# Mutating a nanobody against the bacterial toxin HicA

The surface of HicA considered here was mostly helical, a mix of leucines, aromatic rings and charged side chains bordered by a few loop residues. The binder was a nanobody (VHH) of 124 residues.

Target sequence: MRDADKILEQMRREPANVRFADLYKICEAYFGTPRQRGSSHAVFKTPWPGDPRINIQADKGKAKAYQVRQVLLALDKLERMHRER

Starting nanobody: QVQLVESGGGLVQAGDSLRLACAASGIDGHILPMGWFRQAPGKEREYIARIGWISGITYYADSVKGRYTISRDNAKNTAYLQMNSLKPEDTANYYCAAYINSLVGGEPTFSTYWGQGTQVTVSS

Computed backbone of the complex, before any changes:
Amino acid sequence: MRDADKILEQMRREPANVRFADLYKICEAYFGTPRQRGSSHAVFKTPWPGDPRINIQADKGKAKAYQVRQVLLALDKLERMHRER
Amino acid sequence: QVQLVESGGGLVQAGDSLRLACAASGIDGHILPMGWFRQAPGKEREYIARIGWISGITYYADSVKGRYTISRDNAKNTAYLQMNSLKPEDTANYYCAAYINSLVGGEPTFSTYWGQGTQVTVSS
């Protein structure tokens, strides 16, 4: 998944400069079809209760930086869940 | 169908090194972490090493810390376990495991897949 690797690198390096469409692609790839969706907003399910949650919003086509960082935390948690099984 | 195939096990002497590999194929989804468990006769299975596929962050059990190194090759869907300074108590069946996110009908399905195991025997 080469496109995902490039988006993930951008999210780490410049979370304030991530397109909403790119963040949406990452969330959909790892968490599936969003639970709620609008033109500038999406909410995704996670396999855990509570935080971090996956709620993303566009601001003039860009994702909000703190939500980019929250998605990175959610991806990290997703990776670590294996050891709890 | 997801398959994990381990290789690199064998019989070695104390102090020797071995390198295990775990190649994943048939993936319809995304590898999350990959890791290694071991089980010696009469003992509980021990989670000994893990690497995050996205992050590259590693975890090691205290029993192997400093002696074992896990690494990944994302292009080959393969994890490696370098085992140095082997001891007789490292004798075990070593199993690779991968936590994989697959989409079914637009919904993620998170499953753990296991290899068949590869035997490592360390003689004194």

Residues were numbered sequentially along each chain, without an antibody numbering scheme. All structures and binding outcomes below were computed, and none was measured. Each mutant was made from the running best and compared with it. At first this was the starting nanobody, which the model could not place reliably on the target.

## L to S at position 32

Changing L to S at position 32, in CDR1, gave a mutant that ranked worse. Serine traded a greasy side chain for a small polar one, but neither design had a dependable binding mode, so no contact could explain the result. The starting design was kept.

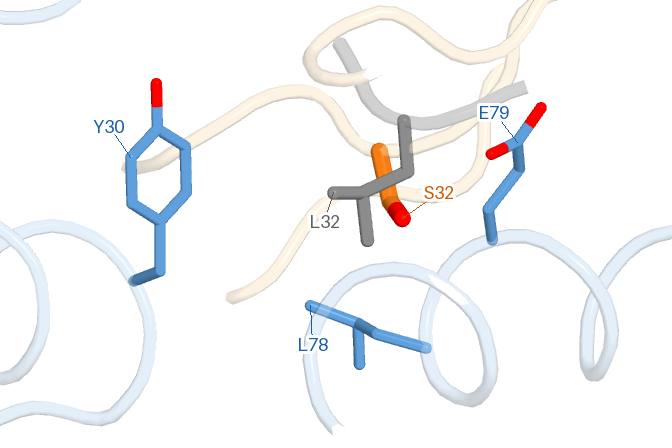
L to S at position 32 near target Y30, L78 and E79, with the old side chain in gray, the new one in orange and target residues in blue. These views use one predicted model apiece and draw its polar contacts as dashes; only those that persist from model to model count as bonds in the text.

## L to P at position 32 and Y to I at position 99

L to P at position 32, combined with Y to I at position 99 in CDR3, was disfavored by the calculation. Proline restricts the backbone and isoleucine removes an aromatic ring, but the placement remained uncertain and the two effects could not be separated. Both mutations were dropped.

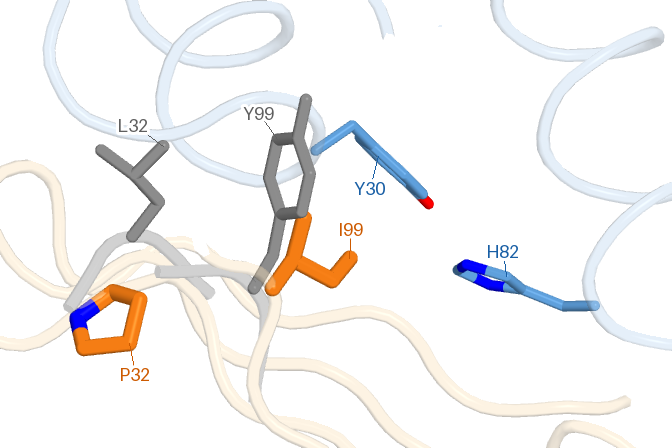
L to P at position 32 and Y to I at position 99 near target Y30 and H82, with the old binder laid onto the new pose.

## L to W at position 32 and G to Q at position 106

The mutant with L to W at position 32 and G to Q at position 106 came out behind in the prediction. It added bulk to CDR1 and replaced a flexible glycine in CDR3. Again there was no trustworthy interface to interpret, and the starting design stayed in place.

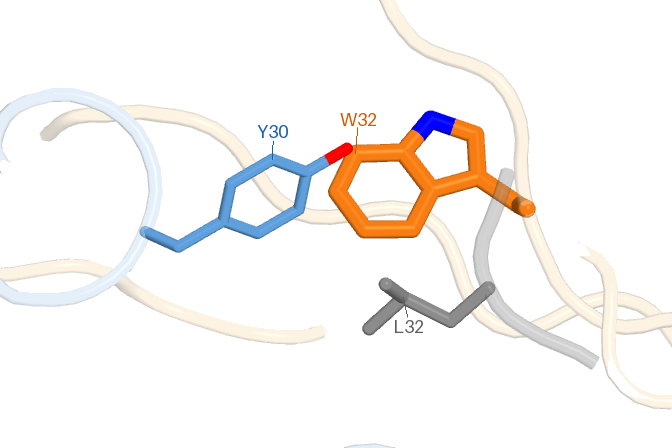
L to W at position 32 near target Y30, with the old binder laid onto the new pose.

## F to Y at position 110

F to Y at position 110, in CDR3, was predicted to be beneficial. The nanobody now settled into a defined position, with its Y110 ring against target P47 and L78 and a hydrogen bond to the backbone of target Y30. Tyrosine differs from phenylalanine only by a hydroxyl, which plausibly gave the ring a polar anchor while preserving its nonpolar face. This mutant became the running best.

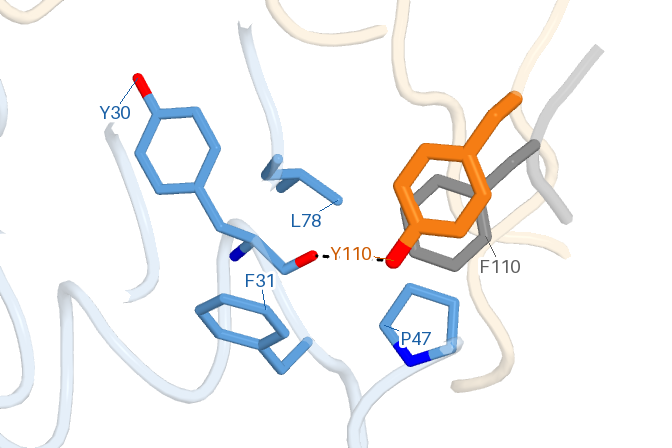
F to Y at position 110, with target Y30, F31, P47 and L78.

## Y to N at position 99

With Y to N at position 99, the design ranked far worse. Binder Y99 had rested against target M81 and H82, whereas the asparagine mutant lost its reliable placement altogether. A short polar amide was probably a poor substitute for the surface that had covered the methionine and the histidine ring. Tyrosine was retained.

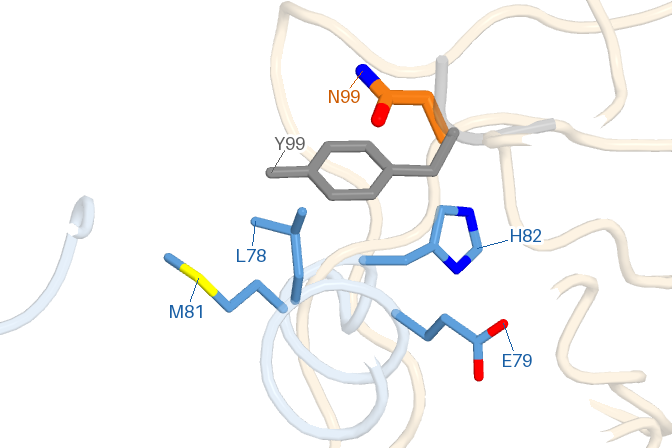
Y to N at position 99 near target L78, E79, M81 and H82, with the mutant laid onto the earlier design's pose.

## I to Y at position 54 and S to Y at position 55

Two CDR2 mutations, I to Y at position 54 and S to Y at position 55, were strongly disfavored by the calculation. Binder I54 had nestled among target L8, Y30, L75 and E79, its backbone hydrogen-bonded to target R12 and E79. Binder S55 had bonded to that glutamate through both backbone and side chain. The mutant had no convincing binding mode, perhaps because one or both rings crowded this closely fitted turn, and it was discarded.

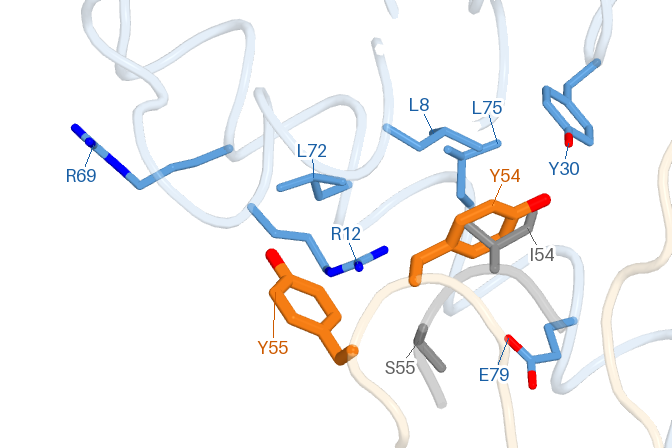
I to Y at position 54 and S to Y at position 55, with target residues including L8, R12, Y30, L75 and E79.

## P to A at position 33 and Y to L at position 99

P to A at position 33 together with Y to L at position 99 came out ahead in the prediction. In CDR1, binder P33 had touched target E79 and H82, while alanine made no lasting contact. Binder L99 kept the tyrosine's contact with target H82 but not with M81. Elsewhere, binder R50 gained a hydrogen bond to the target E79 backbone, and binder N101 exchanged its bond to the target Y30 backbone for packing against that residue.

The mutated residues themselves touched less of the target, so their contacts did not explain the gain. Both were carried forward, with neither individually credited.

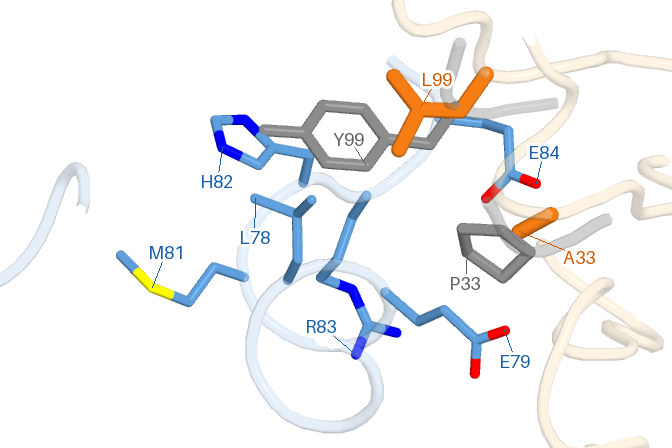
P to A at position 33 and Y to L at position 99, with target residues including E79, M81 and H82.

## Y to K at position 110

Y to K at position 110 was inferior by the score. In the running best, the tyrosine lay against target L78 and H82. Lysine kept the H82 contact but replaced the packing on L78 with a hydrogen bond to its backbone. Binder I54 also slipped away from the side chains of target L8 and E79, and binder N101 went back from packing on target Y30 to bonding with its backbone. A flexible, charged chain apparently filled this space less well than a ring, and tyrosine stayed.

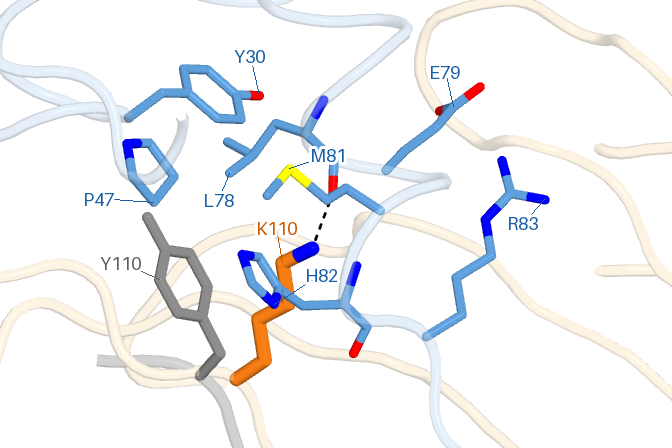
Y to K at position 110, with target residues including Y30, P47, L78 and H82.

## H to L at position 30 and L to I at position 32

The calculation favored H to L at position 30 paired with L to I at position 32. Binder L30 covered target A29 and Y30, as the histidine had. Binder I32 kept the leucine's contacts with target Y30 and L78 and also reached E79.

Target H82 became more enclosed, gaining packing from binder A33 and hydrogen bonds from binder Y47 and the G35 backbone. In exchange, binder R50 lost its bond to target E79, N101 its packing on target Y30, and L103 its contact with target G32. The pair may have reseated CDR1 more snugly, and it entered the running best.

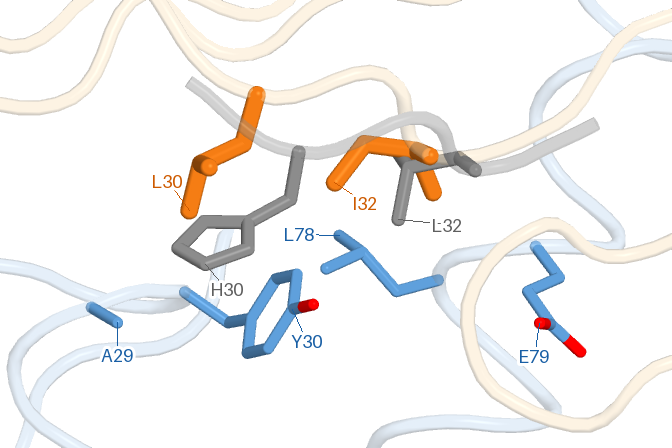
H to L at position 30 and L to I at position 32, with target A29, Y30, L78 and E79.

## I to T at position 57

I to T at position 57, in CDR2, ranked better. Isoleucine had only grazed target D76, and threonine lightly brushed both D76 and E79. A small polar residue may have suited this acidic edge, although such faint contacts offered little evidence of the cause. The threonine was adopted.

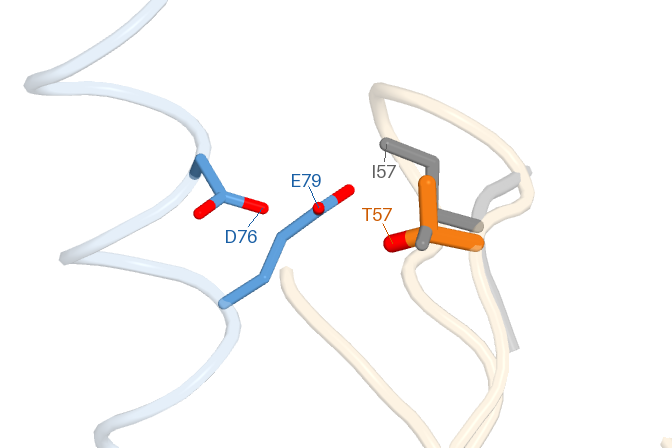
I to T at position 57, with target D76 and E79.

## G to H at position 56 and L to E at position 99

G to H at position 56 with L to E at position 99 was predicted to be strongly deleterious. Binder G56 had just skimmed target E79, and histidine found no stable partner. Binder L99, by now touching both target M81 and H82, gave way to a glutamate that reached only H82. That histidine also lost its contacts with binder A33 and G35, and binder L30 left target M1.

New contacts from binder R50 to target E79 and R83, and from binder Y59 to R83, did not compensate. A charge beside the methionine was a plausible cause, as was losing glycine from the CDR2 turn. Neither mutation was kept.

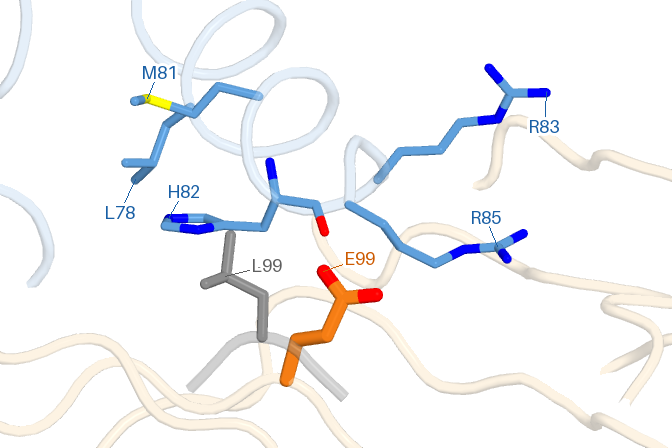
L to E at position 99, with target L78, M81, H82, R83 and R85.

## I to L at position 54 and S to N at position 55

The combination of I to L at position 54 and S to N at position 55 ranked worse. Leucine preserved most of the isoleucine's contacts but missed target L8. Asparagine kept the backbone bond to target E79, while its side chain turned to the backbone of target L72. Binder G56 and T57 formed new hydrogen bonds to E79, yet the mutant was still set aside, suggesting that the original fit mattered more than added polar contacts.

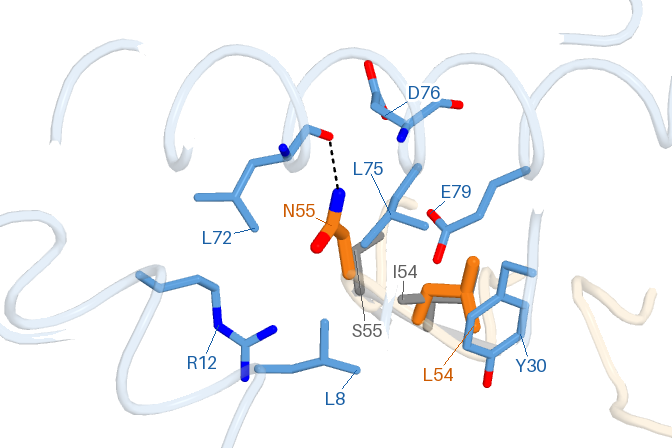
I to L at position 54 and S to N at position 55, with target residues including L8, R12, L72, L75 and E79.

## I to L at position 31

I to L at position 31 was predicted to be roughly neutral. Neither side chain at this CDR1 position made a persistent contact with the target, which fitted the lack of effect. The running best kept its isoleucine.

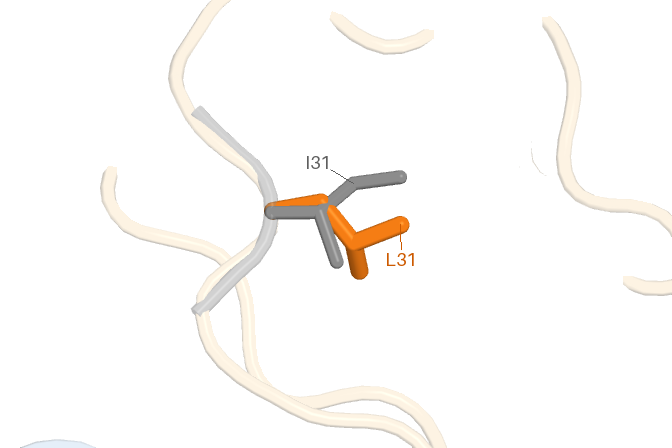
I to L at position 31, with no target residue close enough to be drawn.

## N to V at position 101

N to V at position 101, in CDR3, was superior by the score. Asparagine had hydrogen-bonded to the backbones of target A29 and Y30. Valine packed against Y30 instead, and binder L103 regained its contact with target G32. An amide must give up water to form such bonds, so a compact nonpolar group beside the tyrosine may have been the better bargain. Valine was carried forward.

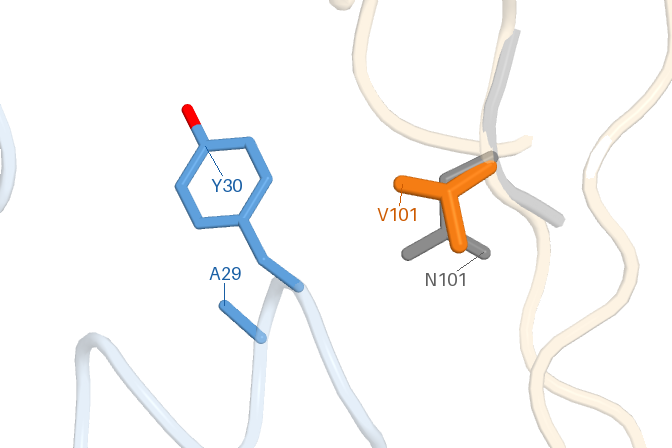
N to V at position 101, with target A29 and Y30.

## L to N at position 30 and L to D at position 99

L to N at position 30 plus L to D at position 99 came out behind in the prediction. Binder N30 still touched target Y30 but swapped packing on A29 for a hydrogen bond to its backbone. Binder D99 gave up the leucine's fit against target M81 and H82, only grazing M81 and R83. Binder I32 lost target Y30, and binder A33 and G35 lost target H82, although binder R50 bonded to the target E79 backbone. Polar groups seemed to weaken the packing, with the share of each unresolved. Both leucines stayed.

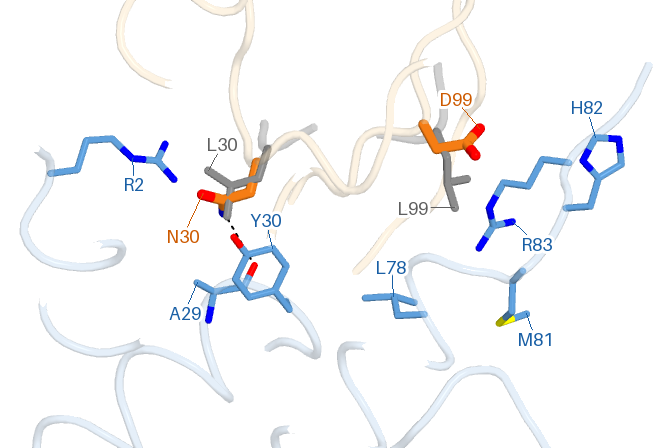
L to N at position 30 and L to D at position 99, with target residues including A29, Y30, M81, H82 and R83.

## I to H at position 32 and A to Q at position 97

I to H at position 32 alongside A to Q at position 97 ranked far worse. Histidine kept target L78 and E79 but traded Y30 for H82. In CDR3, the backbone of binder A97 had hydrogen-bonded to target H82, and glutamine held no regular contact. Binder A33, G35 and Y47 lost their contacts or bonds to H82 as well, despite gains elsewhere with target A4, D5 and R83. Either larger side chain could have displaced the target histidine from its niche. The running best was unchanged.

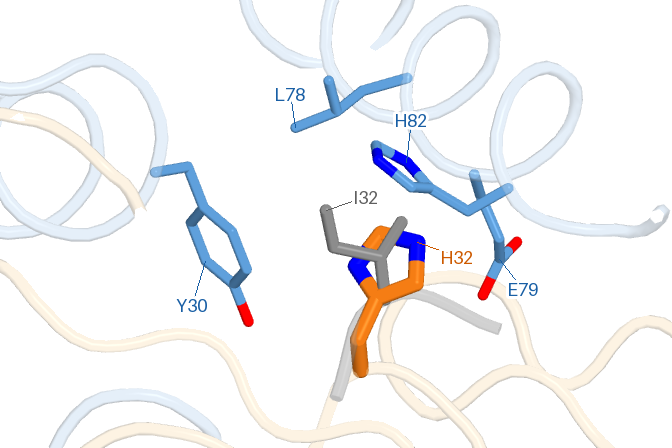
I to H at position 32, with target Y30, L78, E79 and H82.

## The overall best design

The best design carried L30, I32, A33, T57, L99, V101 and Y110. It ranked far better than the start, and its interface was predicted with confidence.

Final nanobody: QVQLVESGGGLVQAGDSLRLACAASGIDGLIIAMGWFRQAPGKEREYIARIGWISGTTYYADSVKGRYTISRDNAKNTAYLQMNSLKPEDTANYYCAALIVSLVGGEPTYSTYWGQGTQVTVSS

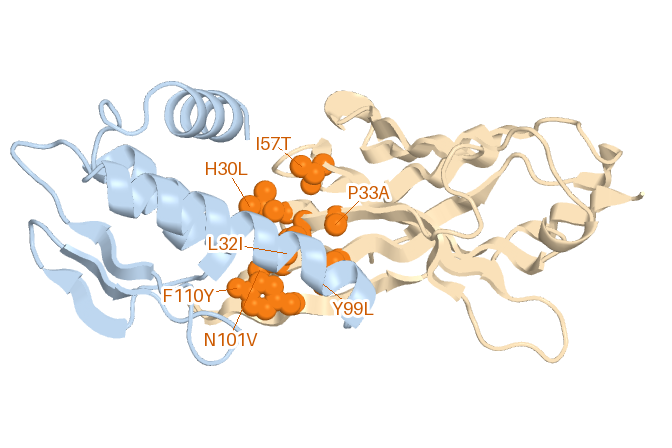
The whole final complex, with the target in pale blue, the binder in pale orange and side chains that differ from the start as orange spheres.

## What the predictions favored against HicA

Around target Y30 and L78, the predictions favored nonpolar packing from binder L30, I32 and V101. They also favored tyrosine at position 110 over phenylalanine or lysine. In the final model it lay against target P47, L78 and M81 and bonded to the target Y30 backbone.

Target H82 was held by binder A33, Y47, R50 and L99 and by the backbones of G35 and A97. Position 99 was best served by a sizeable hydrophobic side chain that could also cover target M81. In CDR2, the preferred arrangement was I54 against target L8, Y30 and L75, a small S55 bonding to target E79, and threonine at the acidic edge at position 57.

The changes to avoid were asparagine or an acid at position 99, bulky residues in the CDR2 turn, and crowding around target H82, though most of that evidence came from paired mutations. Across this surface, the predictions tended to favor well-fitted nonpolar contacts over extra hydrogen bonds gained at their expense.